# Designing a minibinder for a DUF2294 protein

The target was a DUF2294 domain-containing protein from Bacillota, or possibly one domain of it.

Target sequence: MKIDVKTLEKLVWIIYKRFFIEKGKLKDIQIKIDQYIQIRMVLVYKGIETKIHIDARPYVNEDIIIDSQGSIRYGFLKLNYAKMLQEWVKDIPQVSVNNTQIRVKNEYLQDIRLNSQEIELELY

Starting binder: LPPPPPPRDLRRAFLLQFLQFVALFLYVFFAQLFRLLDRIAARPDDDDDDDDDEPEPEDDEDDPAAIAKTFAKLAKPLEPDFEKFIAEIA

A model of the two together, with the target as the first chain:
Amino acid sequence: MKIDVKTLEKLVWIIYKRFFIEKGKLKDIQIKIDQYIQIRMVLVYKGIETKIHIDARPYVNEDIIIDSQGSIRYGFLKLNYAKMLQEWVKDIPQVSVNNTQIRVKNEYLQDIRLNSQEIELELY
Amino acid sequence: LPPPPPPRDLRRAFLLQFLQFVALFLYVFFAQLFRLLDRIAARPDDDDDDDDDEPEPEDDEDDPAAIAKTFAKLAKPLEPDFEKFIAEIA
Repeated sequence: MKIDVKTLEKLVWIIYKRFFIEKGKLKDIQIKIDQYIQIRMVLVYKGIETKIHIDARPYVNEDIIIDSQGSIRYGFLKLNYAKMLQEWVKDIPQVSVNNTQIRVKNEYLQDIRLNSQEIELELY
Repeated sequence: LPPPPPPRDLRRAFLLQFLQFVALFLYVFFAQLFRLLDRIAARPDDDDDDDDDEPEPEDDEDDPAAIAKTFAKLAKPLEPDFEKFIAEIA
């Protein structure tokens, strides 16, 4: 089954509009997929831009492994992506993080492939 | 007969679980980001900043597991939106 970048961007907008519309303004989101999922977001909080750049490469090795790296900058202040990632997923069920590598328990996926502007999920 | 591919109902169950998981991750990401930005913006400089020992008590019980549990309750209204995504993907 295939999920394109437009669907992923819509999901981000739905979550943002449902839960965070009063906190700040999500000015832009762009997701591009080639060898990596490249996520670029611009968020305005109290008049200051926050720029979020995340690159992720998911694959299956028994579990779902996501190799990631990112930078988050609020104005001139650079936030520590690795530390924030560890705090963000710390108690999400079935997820663990080692530095910036995310591991998600896998029950259904045989493979994950990144195609041009889409992610392909192969089920058992 | 060779075994058929997974039925569409199993694909829908997976997609629903996948969308819920991605939505939870997004919710936690934005929640924690705004929490950090609130702390940064509330400090005009460092004179109100008691050296990390804020006059308490607050912290420590706003943990991520509580956030995930809260999201599970709040995500129920998102199920129609997830059903639309599943219909378009499948």

Every structure and binding outcome here was predicted by computer, not measured.

## 1. Phe21Leu, Phe29Leu, Phe71Tyr and Phe85His

We began with four binder phenylalanines. On the target, Phe21 touched Ile92, Val95 and Val104; Phe29 touched Met41, Ile52 and Trp88; Phe71 met Phe19; and Phe85 covered Thr7, Lys10, Leu11 and Ile14.

Owing to these changes, the predicted complex weakened, so the starting design remained our reference. Leu21 and Tyr71 made no lasting contact, Leu29 kept only Trp88, and His85 only Lys10. The combined loss of hydrophobic packing probably explained it.

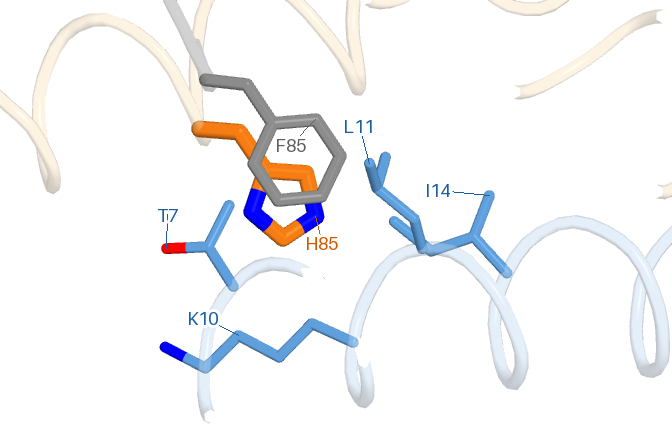
Phe85His beside target Thr7, Lys10, Leu11 and Ile14, with the old side chain gray, the new one orange and the target's residues blue. Here and below, any dashes link polar atoms that lie close in one sampled model; some don't hold up in repeat predictions, and the text doesn't count them.

## 2. Tyr27Phe, Phe29Tyr, Phe30Ile and Phe34Leu

Next came neighbors along the binder's first helix. Tyr27 lay against target Phe19 and Phe20, Phe29 against Met41, Ile52 and Trp88, and Phe30 and Phe34 spanned a patch around Tyr16 and Phe20.

With these changes, predicted binding came out far weaker than for the reference. No reliable bound arrangement emerged, so we could only suspect that this aromatic cluster tolerated little simultaneous reshaping.

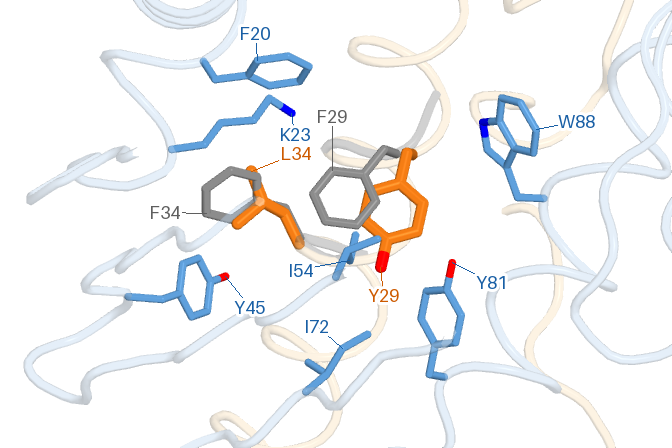
Phe34Leu and Phe29Tyr, with target Phe20, Lys23, Tyr45 and Trp88.

## 3. Pro6Glu, Leu36Ser, Leu37Phe and Lys76Pro

Binder Leu36 rested on target Leu79 and Met84, and Leu37 on Tyr45 and Tyr74. Pro6 and Lys76 had no regular partner.

These changes loosened the binder's predicted grip. Phe37 added target Thr50, but Ser36 only grazed Met84. A small polar residue probably suited that greasy spot poorly, and proline may have strained the third helix.

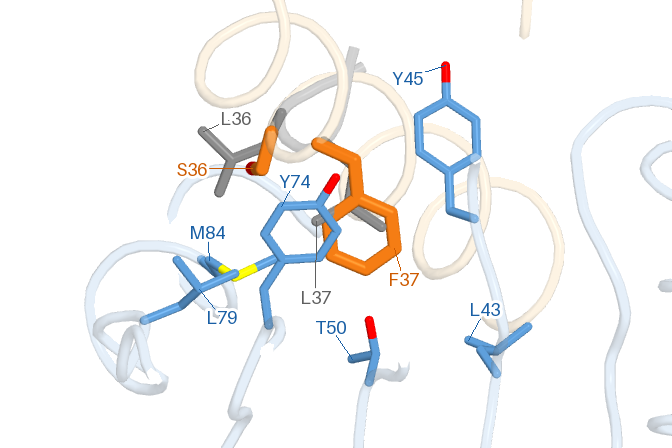
Leu37Phe and Leu36Ser, with target Tyr45, Thr50, Tyr74, Leu79 and Met84.

## 4. Pro64Ala

Binder Pro64, at the beginning of the third helix, only brushed target Lys90 and Asp91.

The Pro64Ala variant was expected to bind about as well as the reference, which we kept. Alanine still brushed Asp91, suggesting that the proline ring contributed little here.

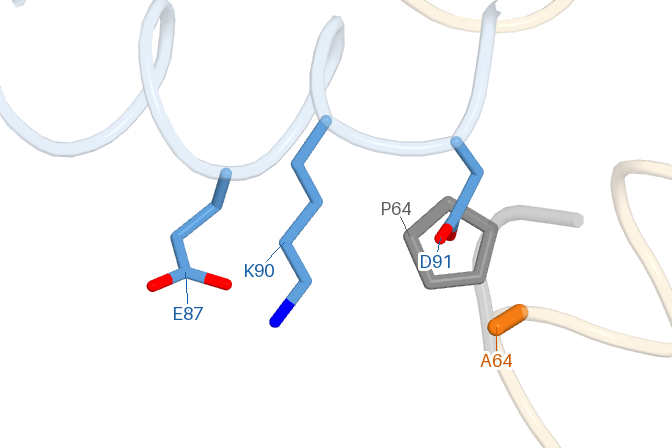
Pro64Ala near target Glu87, Lys90 and Asp91.

## 5. Ala31Met, Phe34Val, Pro64Tyr and Glu88Gln

Binder Ala31 touched target Phe20, while Phe34 reached Tyr16, Phe20, Lys23, Gly24, Leu43 and Tyr45. Pro64 and Glu88 sat at the margins, near target Asp91 and Lys10 respectively.

This binder was a comparable predicted hit, and the reference stood. Val34 retained only Lys23 and Tyr45, but Tyr64 settled against target Asp91, Ile92 and Pro93, and binder Asp38 formed a salt bridge with target Lys46. Gains may have offset losses.

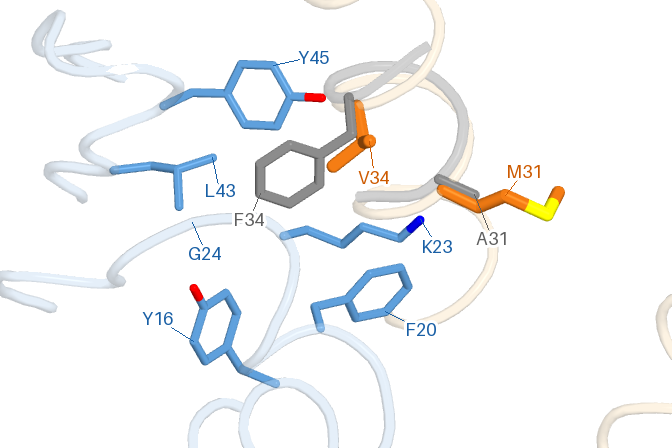
Phe34Val and Ala31Met, with target Tyr16, Phe20, Lys23 and Tyr45.

## 6. Phe85Leu

Binder Phe85, in the third helix, lay across target Thr7, Lys10, Leu11 and Ile14.

Owing to Phe85Leu alone, the predicted complex strengthened, and this became the reference. Leucine kept all but Thr7. Meanwhile, binder Phe82 reached Leu11, Ile89 reached Thr7, and Glu88 formed a salt bridge with Lys10. A smaller but still hydrophobic side chain probably let the helix settle better.

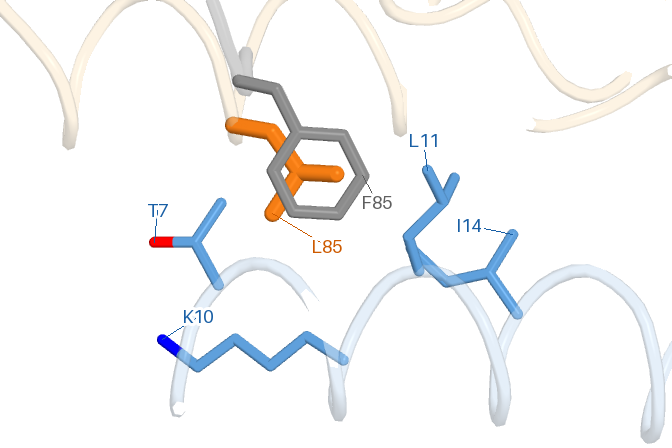
Phe85Leu against target Thr7, Lys10, Leu11 and Ile14.

## 7. Leu37Phe

Here Leu37Phe came alone, at the binder position touching target Tyr45 and Tyr74.

With it, predicted binding came out about equal to the reference, so leucine stayed. The ring added target Thr50, while binder Ile40 lost target Leu77. Either hydrophobe apparently served, which pointed to the other changes as the trouble in variant 3.

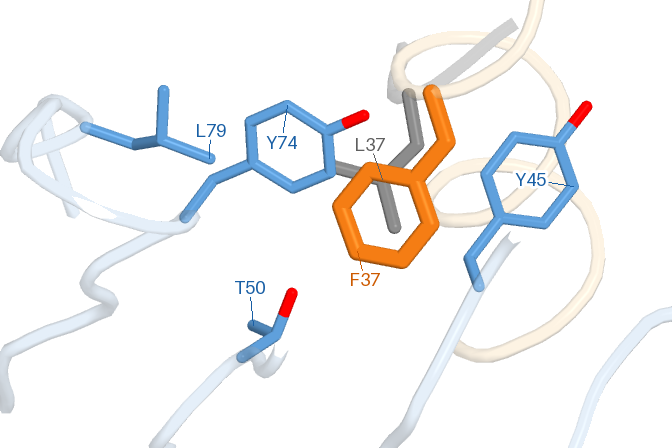
Leu37Phe among target Tyr45, Thr50, Tyr74 and Leu79.

## 8. Leu24Gln, Asp38Leu, Ala68Trp and Leu85Thr

Binder Leu24 and Ala68 sat by the target's Ile92–Pro93 loop. Asp38 hydrogen-bonded to target Tyr45, and Leu85 touched Lys10, Leu11 and Ile14.

The changes loosened the predicted hold. Trp68 found Ile92, but Gln24 lost touch, Leu38 could not make the hydrogen bond, and Thr85 only skimmed target Thr7. Threonine was probably too short and polar to replace leucine, though the blame could have been shared.

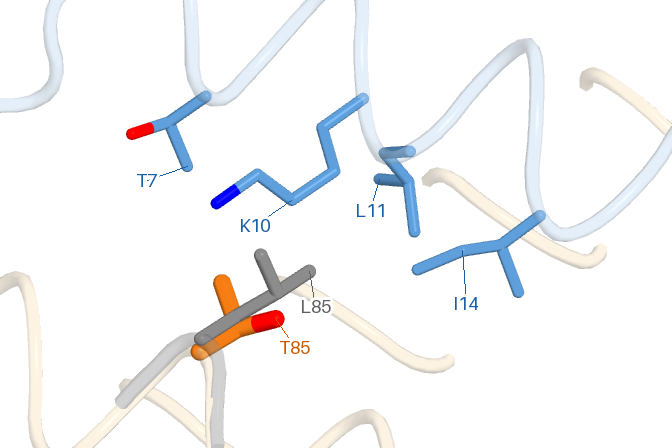
Leu85Thr facing target Thr7, Lys10, Leu11 and Ile14.

## 9. Ala23Met, Val28Ile, Phe29Ile and Pro64His

Binder Ala23 touched target Ile15, Val28 touched Trp88 and Ile92, and Phe29 reached Met41, Ile52 and Trp88. Pro64 lay at the fringe.

This variant was expected to bind less avidly than the reference. Met23 and Ile28 kept their partners, and His64 had none. Ile29, like leucine earlier, held only Trp88, suggesting that these smaller side chains could not span the site.

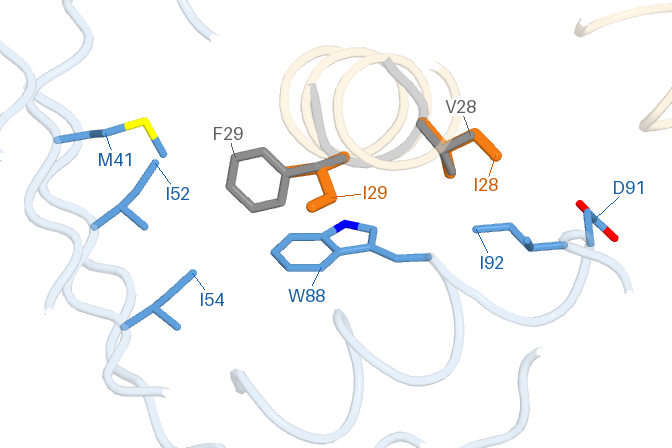
Phe29Ile and Val28Ile, with target Met41, Ile52, Trp88 and Ile92.

## 10. Phe30Ile, Leu37Ala, Asp38Leu and Leu85Asp

Binder Phe30 contacted target Val12, Tyr16, Phe20 and Met41. Leu37 and Asp38 shared target Tyr45, and Leu85 lay on Lys10, Leu11 and Ile14.

This binder was a far weaker predicted hit, with no dependable placement on the target. Shrinking two hydrophobes, removing a hydrogen bond and putting a charge against Leu11 could each have contributed.

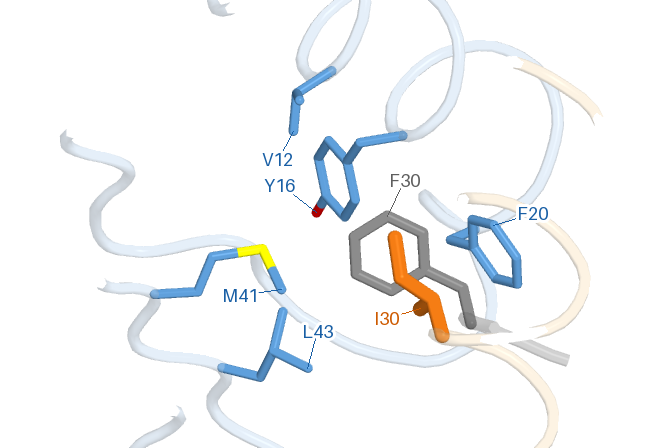
Phe30Ile, with target Val12, Tyr16, Phe20 and Met41.

## 11. Tyr27His, Pro57Val and Pro77Glu

Binder Tyr27 leaned on target Phe19 and Phe20, Pro77 just reached Arg18, and Pro57 lay in a loop without a partner.

Owing to these changes, the predicted complex strengthened, and all three entered the reference. His27 kept both aromatic partners, Val57 stayed unengaged, and Glu77 formed a salt bridge with Arg18. That charge pair was a plausible cause, as was removing a helical proline, but neither was isolated.

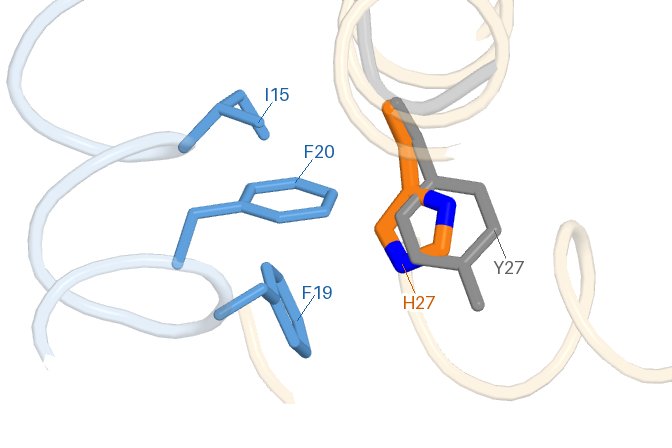
Tyr27His beside target Ile15, Phe19 and Phe20.

## 12. Arg11Lys, Gln32Phe, Phe34Pro and Leu36Ala

Binder Arg11 lightly touched target Met1 and Leu123, as Gln32 did Glu87 and Trp88. Phe34 covered the patch between Tyr16 and Tyr45, and Leu36 met Met84.

With these changes, predicted binding came out far weaker, and the binder shifted position. Lys11 and Phe32 made fuller contact, but Pro34 kept only Tyr45 and Ala36 lost its partner. Since valine had been tolerated at 34, proline's disruption of the helix seemed a likelier cause than size alone.

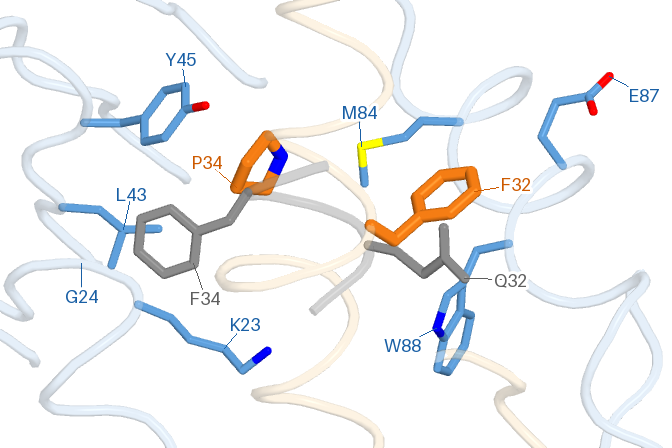
Phe34Pro and Gln32Phe, with target Lys23, Tyr45, Met84, Glu87 and Trp88.

## 13. Phe14Gly, Phe25Ile, Phe29Tyr and Phe30Arg

Binder Phe14 touched target Tyr108 and Leu123, and Phe25 touched Ile92. Phe29 and Phe30 flanked target Met41, reaching toward Trp88 and Phe20 respectively.

The changes greatly loosened the predicted grip, leaving no trustworthy structure to inspect. Glycine may have destabilized the helix, while arginine and the tyrosine hydroxyl brought polarity to largely hydrophobic sites.

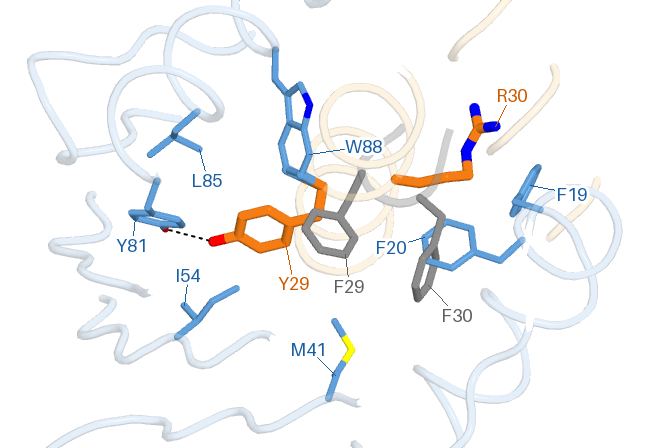
Phe30Arg and Phe29Tyr, with target Phe19, Phe20, Met41 and Trp88.

## 14. Asp59Ile

Binder Asp59 sat in an acidic loop, with no persistent target contact.

The Asp59Ile variant was expected to bind much like the reference and was not kept. Isoleucine found no partner either, so its hydrophobicity presumably had nothing to act on.

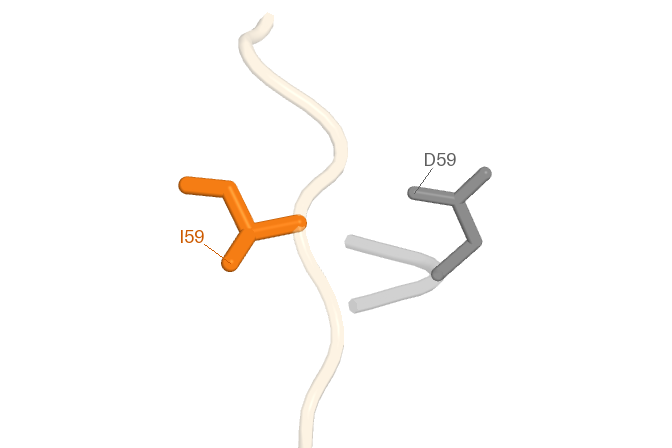
Asp59Ile, with the old binder laid onto the new pose and no target residue close enough to draw.

## 15. Leu24Tyr, Phe25Leu and Val28Thr

Binder Leu24 brushed target Ile92, Phe25 rested on it, and Val28 touched both Ile92 and Trp88.

This binder was a comparable predicted hit, leaving the reference unchanged. Tyr24 lay against Ile92, while Leu25's backbone and Thr28 hydrogen-bonded to Trp88. Binder Phe29, however, traded target Met41 and Ile52 for Met84, so the gains and losses may have cancelled.

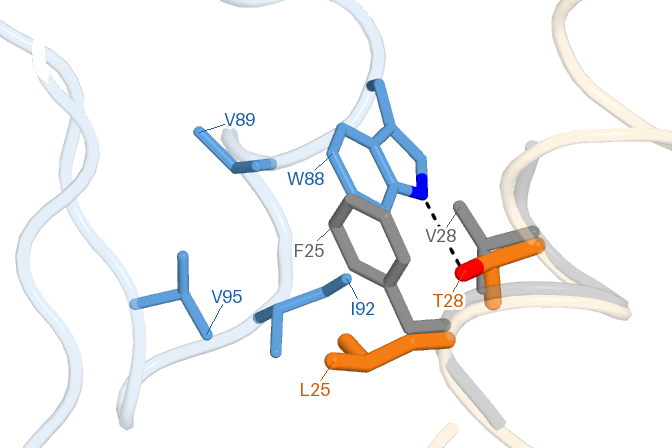
Phe25Leu and Val28Thr, with target Trp88, Val89, Ile92 and Val95.

## 16. Val22Leu, Phe25Leu, Asp50Leu and Glu56Asp

Binder Val22 touched target Leu11, and Phe25 touched Ile92. Asp50, in the second helix, and Glu56, in a loop, had no steady partners.

Owing to these changes, the predicted complex strengthened, and all four joined the reference. Leu22 kept Leu11, Leu25 again made a backbone hydrogen bond to Trp88, and Leu50 reached target Leu77. Binder Asp63, Pro64 and Ile67 also engaged target Asp91 and Ile92. The wider interface probably helped, though no single change could claim the credit.

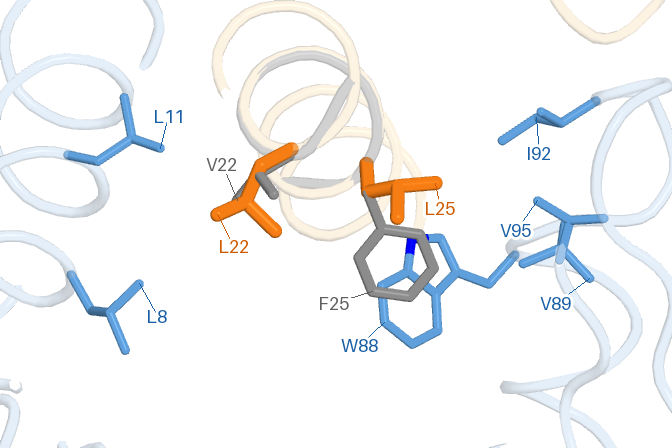
Phe25Leu and Val22Leu, with target Leu8, Leu11, Trp88 and Ile92.

## 17. Asp81Lys

Binder Asp81, in the third helix, lay against target Ile14.

With Asp81Lys, predicted binding came out far weaker than for the reference. Lysine still touched Ile14, and although binder Asp63 lost its backbone hydrogen bond to target Asp91, the contacts hardly explained so large a drop. Repulsion was plausible, since target Lys10 and Arg18 lay nearby, and Asp81 had paired with Arg18 in variant 9.

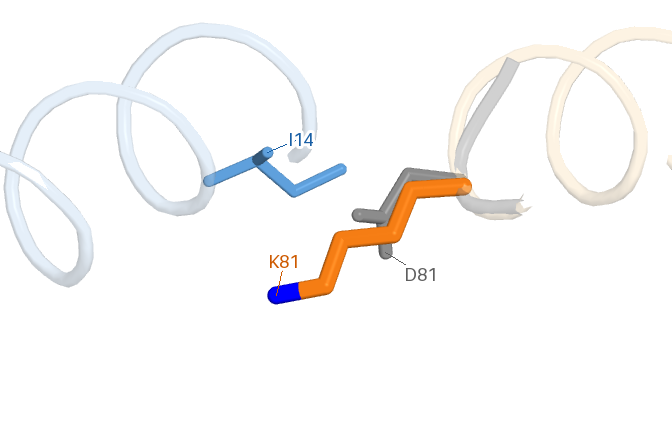
Asp81Lys beside target Ile14.

## 18. Val28Thr, Leu37Phe and Leu74Gly

Binder Val28 touched target Trp88, Leu37 touched Tyr45 and Tyr74, and Leu74 rested on Phe19.

These changes loosened the predicted hold. Thr28 and Phe37 kept their partners and added target Ile92 and Thr50 respectively, but Gly74 scarcely reached Phe19. The first two had appeared in neutral variants, making glycine the main suspect, through lost packing or a floppier helix.

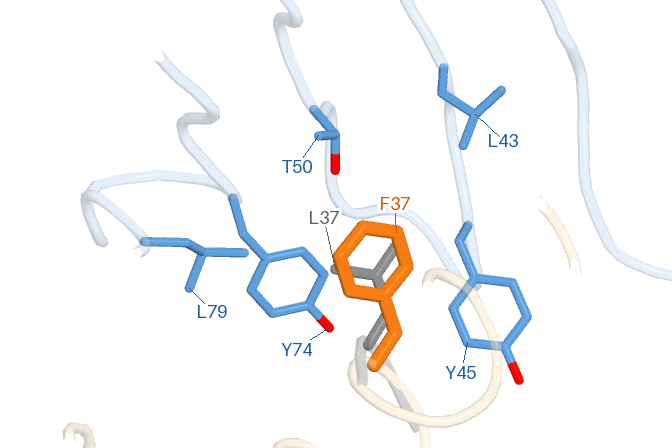
Leu37Phe, with target Leu43, Tyr45, Thr50 and Tyr74.

## 19. Leu15Gln, Phe18Tyr, Glu54Thr and Glu88Gln

Binder Leu15 touched target Met1, and Phe18 touched Ile3 and Leu121. Glu54 lay against target Lys83, near the like-charged Glu87, and Glu88 paired with Lys10.

This variant was expected to bind less avidly than the reference. Tyr18 moved to target Met1, Tyr108 and Leu109, while binder Phe14 lost Met1, Leu109 and Leu121. Gln88 kept only a hydrogen bond to Lys10. Added polarity probably unsettled the hydrophobic cluster, and the lost salt bridge may have contributed.

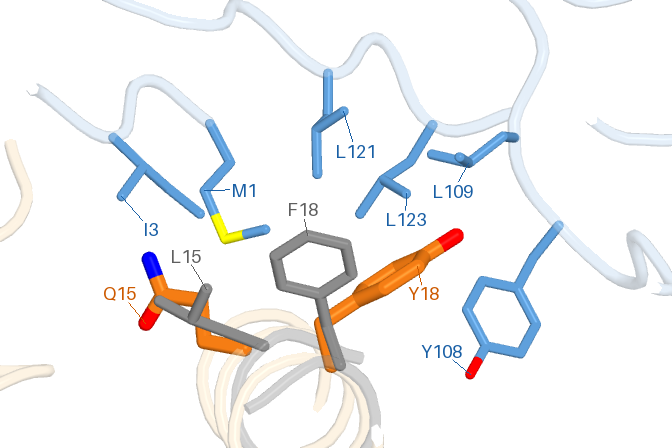
Phe18Tyr and Leu15Gln, with target Met1, Ile3, Tyr108, Leu109 and Leu121.

## What the predictions favored

The best design was variant 16, with a confidently modelled interface and far stronger predicted binding than the start. It carried Val22Leu, Phe25Leu, Tyr27His, Asp50Leu, Glu56Asp, Pro57Val, Pro77Glu and Phe85Leu.

Final binder: LPPPPPPRDLRRAFLLQFLQFLALLLHVFFAQLFRLLDRIAARPDDDDDLDDDEPDVEDDEDDPAAIAKTFAKLAKELEPDFEKLIAEIA

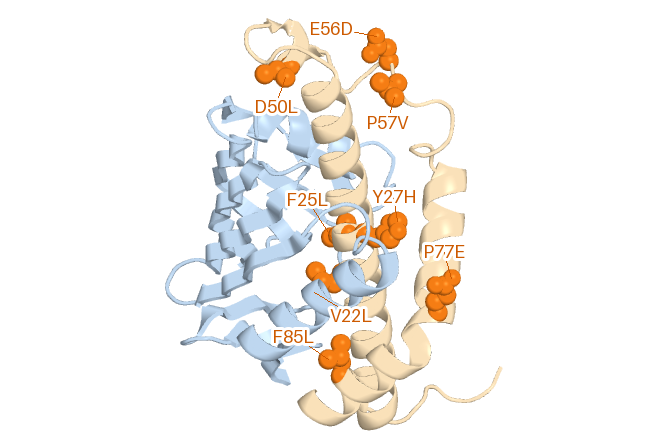
The final complex, with the target pale blue, the binder pale orange and side chains that differ from the start as orange spheres.

Above all, the predictions favored a long hydrophobic first helix. Binder Phe14, Phe18 and Phe21 covered the target's strands at Met1, Ile3, Val95 and Leu121, while Leu22 and Leu26 met target Leu11. Binder Phe29 reached target Met41, Ile52 and Trp88, and Phe30 met Tyr16 and Phe20. Every variant replacing Phe29 or Phe30 fared worse, though always with other changes present. Binder position 37 accepted leucine or phenylalanine against target Tyr45 and Tyr74, and Asp38 supplied a hydrogen bond to Tyr45.

On the binder's third helix, the predictions favored leucine at 74 against target Phe19, and leucine over phenylalanine at 85 against Leu11. They also favored acidic residues at binder positions 77, 81 and 88, along the target helix bearing Lys10 and Arg18.

The clearest thing to avoid was a positive charge at binder position 81. Less directly, the predictions argued against glycine or proline within the contacting helices, and against small or polar replacements at hydrophobic anchors such as binder positions 30, 36 and 85.